User: The target is a DSBA oxidoreductase from Actinomycetes.

Target sequence: MLRAHFVERRDISAAETLQGIAAAAGFAEGGRLLSEGGAEAYVREALLRGKAIGVRTSPTLVIDGEALAGAHAPEVIARFVARAVAEPRRELPAEVERLRLAEALLDKGDPLGCLTLLGELMTEYPEERTVRMLAARAHFHSAQLSRARGGLEALVAQNPDDAYARLLLGRALERQGEHEEAAPHLRIAVAMNPEYGKTG

Starting minibinder: MIYFFIFKSDDDEYFAVFRRRLKTGTNIELYFFFEEDEDDKKNRFFLRLDGGVVFFFTDEEEFESFLSFIKILEKLQ

Folding the sequences together gives this model.
Amino acid sequence: MLRAHFVERRDISAAETLQGIAAAAGFAEGGRLLSEGGAEAYVREALLRGKAIGVRTSPTLVIDGEALAGAHAPEVIARFVARAVAEPRRELPAEVERLRLAEALLDKGDPLGCLTLLGELMTEYPEERTVRMLAARAHFHSAQLSRARGGLEALVAQNPDDAYARLLLGRALERQGEHEEAAPHLRIAVAMNPEYGKTG
Amino acid sequence: MIYFFIFKSDDDEYFAVFRRRLKTGTNIELYFFFEEDEDDKKNRFFLRLDGGVVFFFTDEEEFESFLSFIKILEKLQ
């Protein structure tokens, strides 16, 4: 009996029952291949993906960004899955999904996690403005001010009328103590978008 | 096919993600956290797989819910 053995000992009849179920589901072979630590970067990305989606409890089932958190009876799980499968969401390109998850991490106050998810995008799309801007934001919010400044200077040089890039560059310069150098950027940013001049 | 990955955090917590991609392109992910308790008081249930991977469960409801997740995930197309 699983219940009796689990209460007294963690590893006897429950192990045999679980192994049988996992083997019947075809799970054990795939799990062994990946569990040996050869995919550490992929595991870190999966962890960051969960954070970006808002996963906080165990277990949590996630389908296309919708979560069912906690332990549930089988029929509840089946209804959640059936509804999600019956109403499939439009699939985004992998790089677009990755960019959205990275931005979600930044919005949740994890700029280093954002940079981790951005790493491959920065390599594959080094000139993509959306990727460069998100990286600069993440550097700024992780106090990597020299890297933020460098990225923002390049963005402003390429597109001098980008009000947001100028705002962030000016703020990065201020945090570095370069108030005279910051002032022109902040002034231009406010001229382009007066809301940037509000206190905050 | 269900893939899973295990990651050990700085706090000796294990993080596992079980992933299945349906033919429609939908990704289904099951997130599972557990910790290795030196006193073995929190980890009353476990699952051992080939290659020595062990999952721990703190109560029967968590264990039964995990089994239900896996069974449902395996049957999807």

All structures and outcomes here reflect a prediction model's view of the interface, and none comes from a lab measurement.

The first design swaps binder residues F56E and E74P. F56 has no steady target contact, while helical E74 touches target A25. How does it fare?

Expert: It ranks lower, so the starting binder remains the current lead. The model cannot place it confidently. Proline may disrupt the helix, or a charge may unsettle the strand at 56.

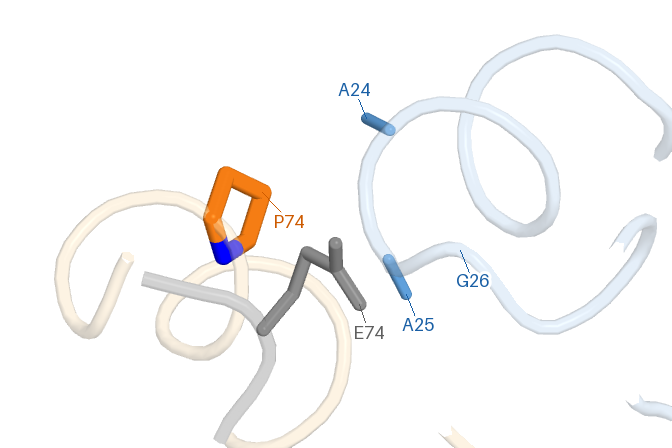
E74P near target A24, A25 and G26, with the old side chain gray, the new one orange and target residues blue. Dashes in these pictures mark polar contacts in a single prediction; some don't hold up in repeat predictions, and the text doesn't count them.

User: What about Y31F? This third-strand tyrosine rests against target G50, V55 and V62, and its backbone hydrogen-bonds to T60.

Expert: The predicted effect is positive, making this the current lead. F31 keeps those contacts and adds target A46, and in the shifted pose binder F32 reaches target P59. Dropping the hydroxyl probably suits this largely nonpolar patch.

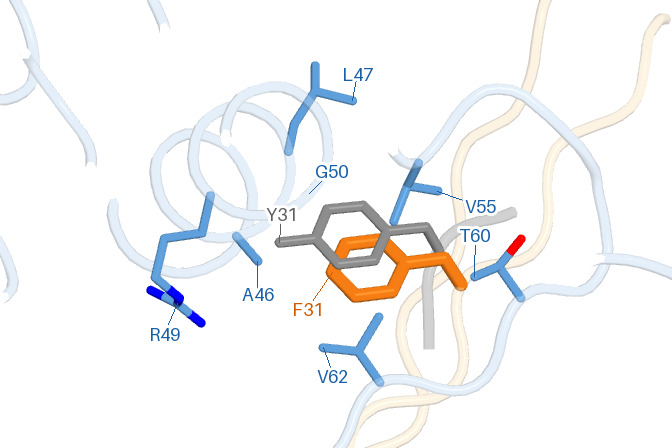
Y31F among target A46, G50, V55, T60 and V62.

User: And D50L with L67V? Loop residue D50 grazes target A28, and helical L67 lies against target A14 and L18.

Expert: The calculation disfavors the pair, so neither is kept. No reliable pose emerges. Valine is shorter and less suited to helices than leucine, which may matter, as may exposing a greasy side chain at 50.

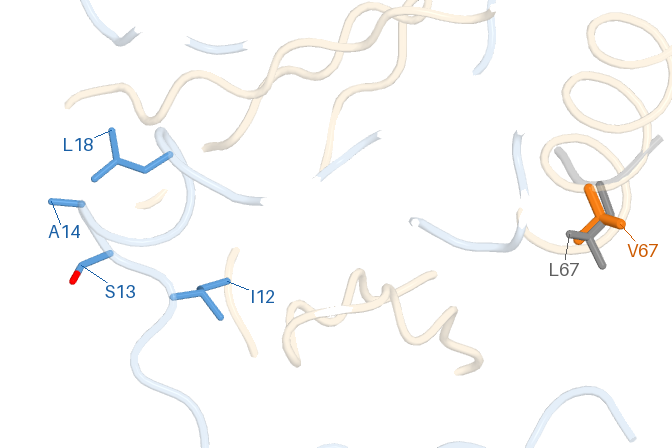
L67V near target I12, A14 and L18.

User: Next come R19Y and E62Q. In the current lead, R19 touches target Y42 and E62 touches target P59.

Expert: This design ranks higher, and both swaps carry forward. Y19 stays against target Y42, while Q62 hydrogen-bonds to the backbone of target S58. The pose shifts, bringing binder V17, F32 and I72 against target A46, S58 and P74, respectively. The new bond may help, as may removing a positive charge near target R49.

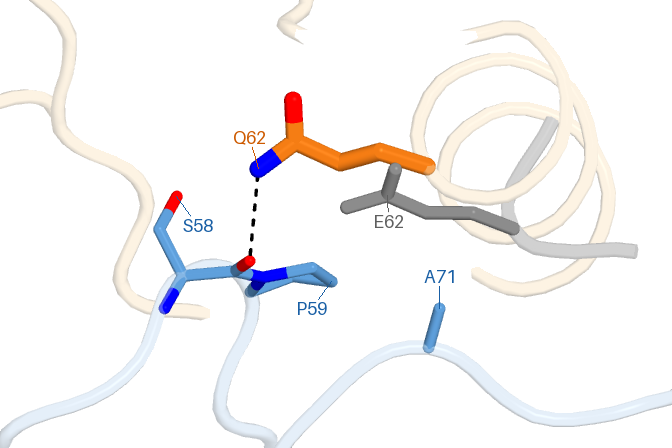
E62Q beside target S58, P59 and A71.

User: How do F32M and D37V do? F32 covers target S58 and P59, while loop residue D37 has no consistent contact.

Expert: Their predicted effect is negative, and the current lead stands. M32 retains only P59, V37 finds no partner, and binder V17, I72 and L73 lose contacts as the pose moves. A broad ring may cover this target loop better than methionine, though D37V could contribute.

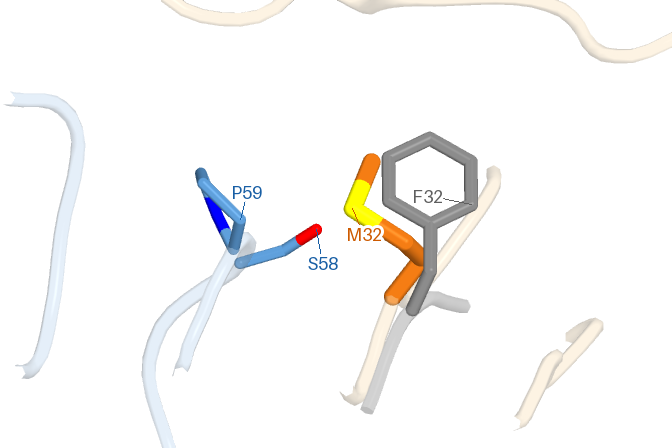
F32M beside target S58 and P59.

User: What about F7I and V53P? F7, on the first strand, meets target V43 and L47. V53 makes no steady contact.

Expert: The calculation favors this design, which becomes the current lead. I7 touches target V43 and R44, and P53 still has no partner. Binder F15 gains target V43 and A46, although V17 and F33 give up some contacts. The smaller isoleucine may let the sheet settle differently against the target helix, but proline could also be reshaping the binder.

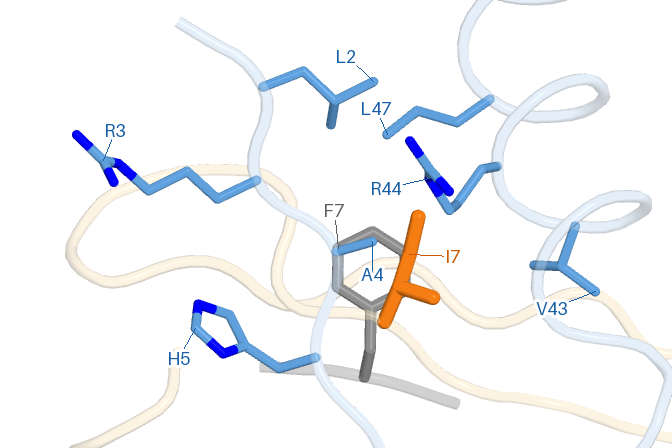
F7I near target V43, R44 and L47.

User: Suppose we make Y19E and L49D. Y19 leans on target Y42, and L49 on target L18.

Expert: That ranks far lower, and both are dropped. E19 hydrogen-bonds to target Y42, but D49 only brushes target L33. Binder E29 loses its own bond to Y42, and V17 and L30 lose contacts too. Trading hydrophobic packing for charged groups probably costs more than the new bond returns.

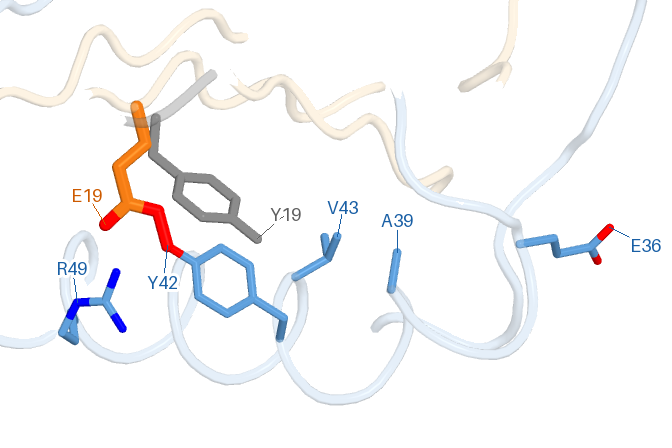
Y19E near target A39, Y42 and V43.

User: And F5L with F33Q? F5 sits against target A39 and V43. F33 touches target L47 and hydrogen-bonds through its backbone to S58.

Expert: The predicted effect is strongly negative, so the current lead is unchanged. L5 touches target Y42 instead, Q33 keeps only the backbone bond, and binder F15 loses target A46. Either ring, or both, may be needed to cover the target helix's nonpolar face.

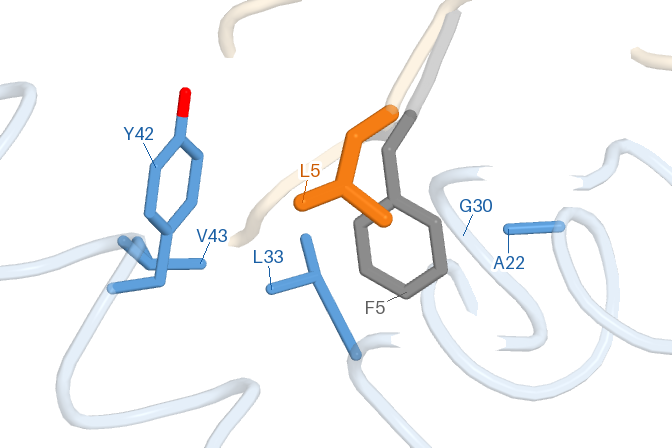
F5L near target L33, Y42 and V43, with the old binder laid onto the new pose.

User: What happens with K8R and Y19L? K8 has no regular partner, and Y19 touches target Y42.

Expert: The ranking is essentially unchanged, so the current lead stays. R8 remains unengaged, and L19 still meets target Y42. Binder I28 gains target L61, while V17 loses target V43. Position 19 seems to accept an uncharged, bulky side chain with or without a ring.

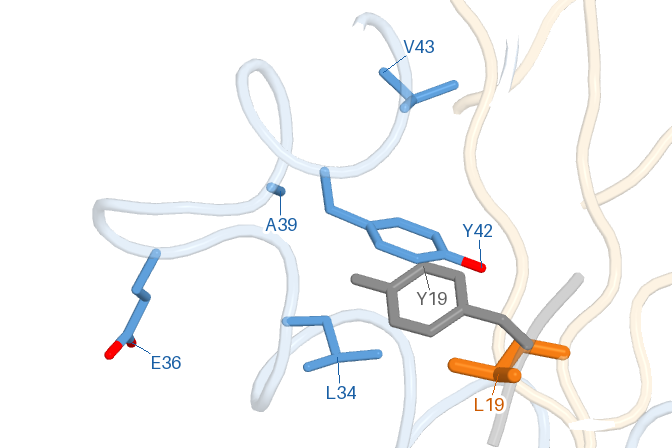
Y19L near target A39, Y42 and V43.

User: How about I2K and E29M? I2 skims target R32. E29 hydrogen-bonds to target Y42, forms a salt bridge with R49 and pairs backbones with V62.

Expert: This design is heavily disfavored and is set aside. K2 touches target G26 and F27 and hydrogen-bonds to the backbones of A25 and A28. M29 keeps the backbone pairing and lies against target A46 and V62, but loses the Y42 and R49 interactions. That loss is a plausible cause, although the pose also shifts.

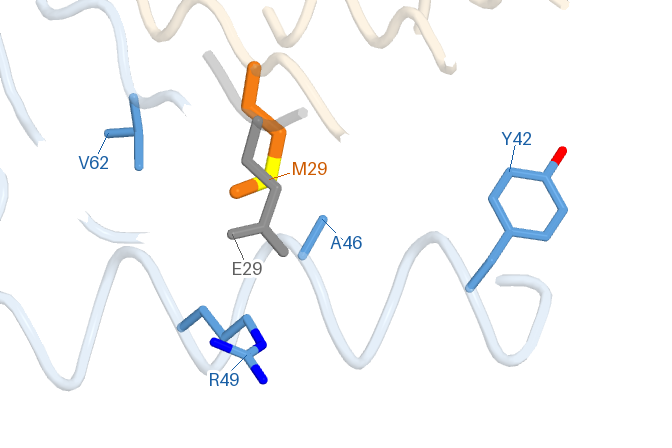
E29M among target Y42, A46, R49 and V62.

User: What of E29R, L30F and F33L together? E29 engages target Y42, R49 and V62; L30 touches target P59 and L61; F33 meets target L47 and S58.

Expert: They rank far below the current lead and are discarded. The model finds no convincing arrangement. Arginine would face target R49 with a like charge, and the other swaps may spoil the fit of the same strand.

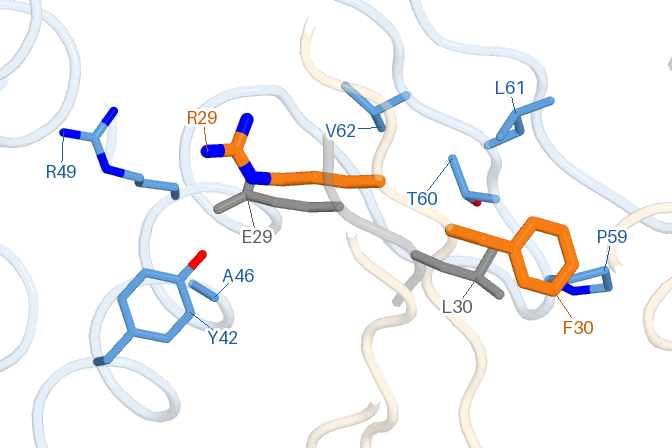
E29R and L30F near target Y42, R49, P59, L61 and V62.

User: And F31D with E74L? F31 contacts target A46, G50, V55 and V62 and pairs backbones with T60. E74 now has no steady contact.

Expert: The predicted effect is sharply negative, and neither is retained. The binder's placement becomes uncertain. Aspartate would put a charge in the patch that favored phenylalanine over tyrosine, making it the likelier cause, though the swaps are not separated.

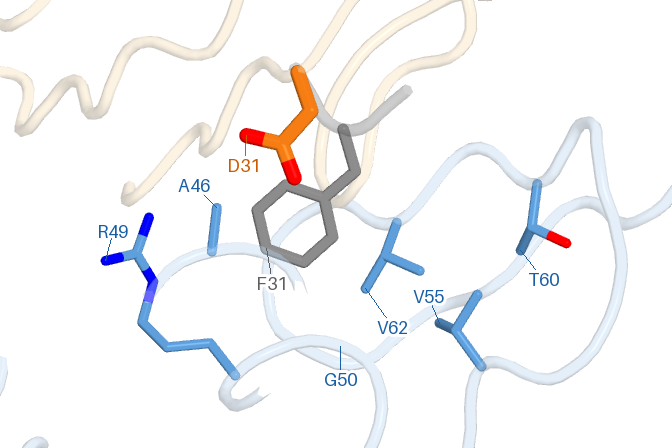
F31D among target A46, G50, V55, T60 and V62.

User: Next are I28Q, R48Y and I70V. I28 touches target I63, R48 sits near the like-charged target R10, and I70 touches target F27.

Expert: The calculation strongly disfavors them, leaving the current lead in place. There is no dependable pose to inspect. Reduced hydrophobic packing at 28 or 70 may outweigh any relief from charge repulsion.

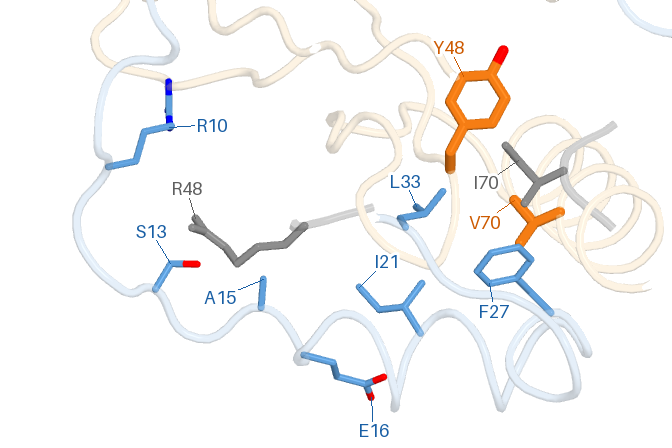
R48Y and I70V near target R10, I21 and F27, with the variant laid onto the earlier design's pose.

User: What about L30D and R48M? L30 rests on target P59 and L61, and R48 is close to target R10.

Expert: This design ranks much lower and is not kept. Its position on the target is unresolved. Aspartate is a poor strand former and would face nonpolar neighbors. However, both designs that replace R48 fare badly, so that arginine may matter too.

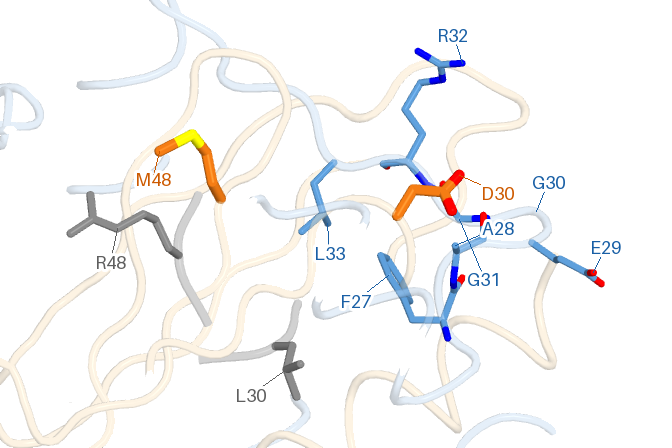
R48M and L30D near target F27, E29 and L33, with the variant laid onto the earlier design's pose.

User: How do F5I and F32L compare? F5 touches target A39 and V43, and F32 touches target S58 and P59.

Expert: Their predicted effect is very negative, so the current lead holds. No trustworthy complex results. As with the earlier swaps at these positions, ring size and shape may matter beyond hydrophobicity, though neither position is changed alone.

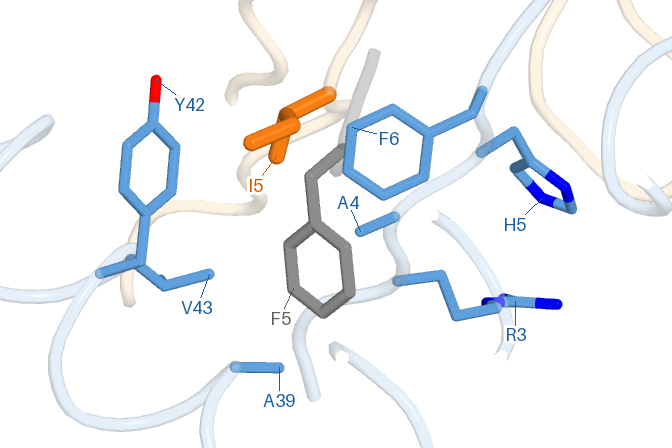
F5I near target A39, Y42 and V43.

User: And F45Y, F55L and K71E? None of these binder residues has a steady target contact.

Expert: The design ranks higher and becomes the current lead, with all three swaps. The new residues make no steady contacts either, and binder F31 loses target A46 as the pose shifts. The contacts do not explain the gain.

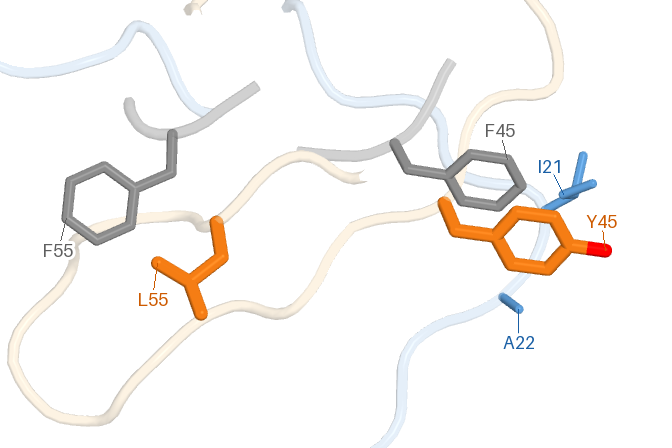
F45Y and F55L shown with target I21 and A22.

User: Which design is best overall, and what does this target want?

Expert: That last design, which ranks far above the start and has a confidently predicted interface. It carries F7I, R19Y, Y31F, F45Y, V53P, F55L, E62Q and K71E.

Final minibinder: MIYFFIIKSDDDEYFAVFYRRLKTGTNIELFFFFEEDEDDKKNRYFLRLDGGPVLFFTDEEQFESFLSFIEILEKLQ

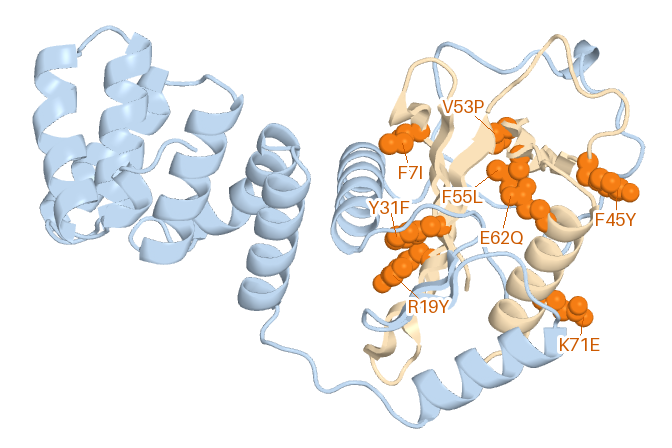
The whole final complex, with the target pale blue, the binder pale orange and side chains that differ from the start as orange spheres.

The predictions favor a binder strand that pairs backbones with target T60 and V62. Along it, they favor glutamate at 29 for target Y42 and R49, leucine at 30 for P59 and L61, and phenylalanine at 31 for G50, V55 and V62. Rings at binder 32 and 33 cover target P59 and L47, respectively.

The target helix spanning A39 to L47 suits hydrophobic partners: binder F5, I7, F15 and V17, with tyrosine or leucine at 19. On the binder's helix, Q62 hydrogen-bonds to target S58, while F69, I72 and L73 cover a nonpolar surface that includes target L61, I77 and A78.

The predictions argue against charges at binder 30, 31 or 49, losing the acid at 29, replacing the rings at 5, 32 or 33, and proline in the helix. Only Y31F is assessed alone, so the other preferences are inferences from combined swaps and modelled contacts.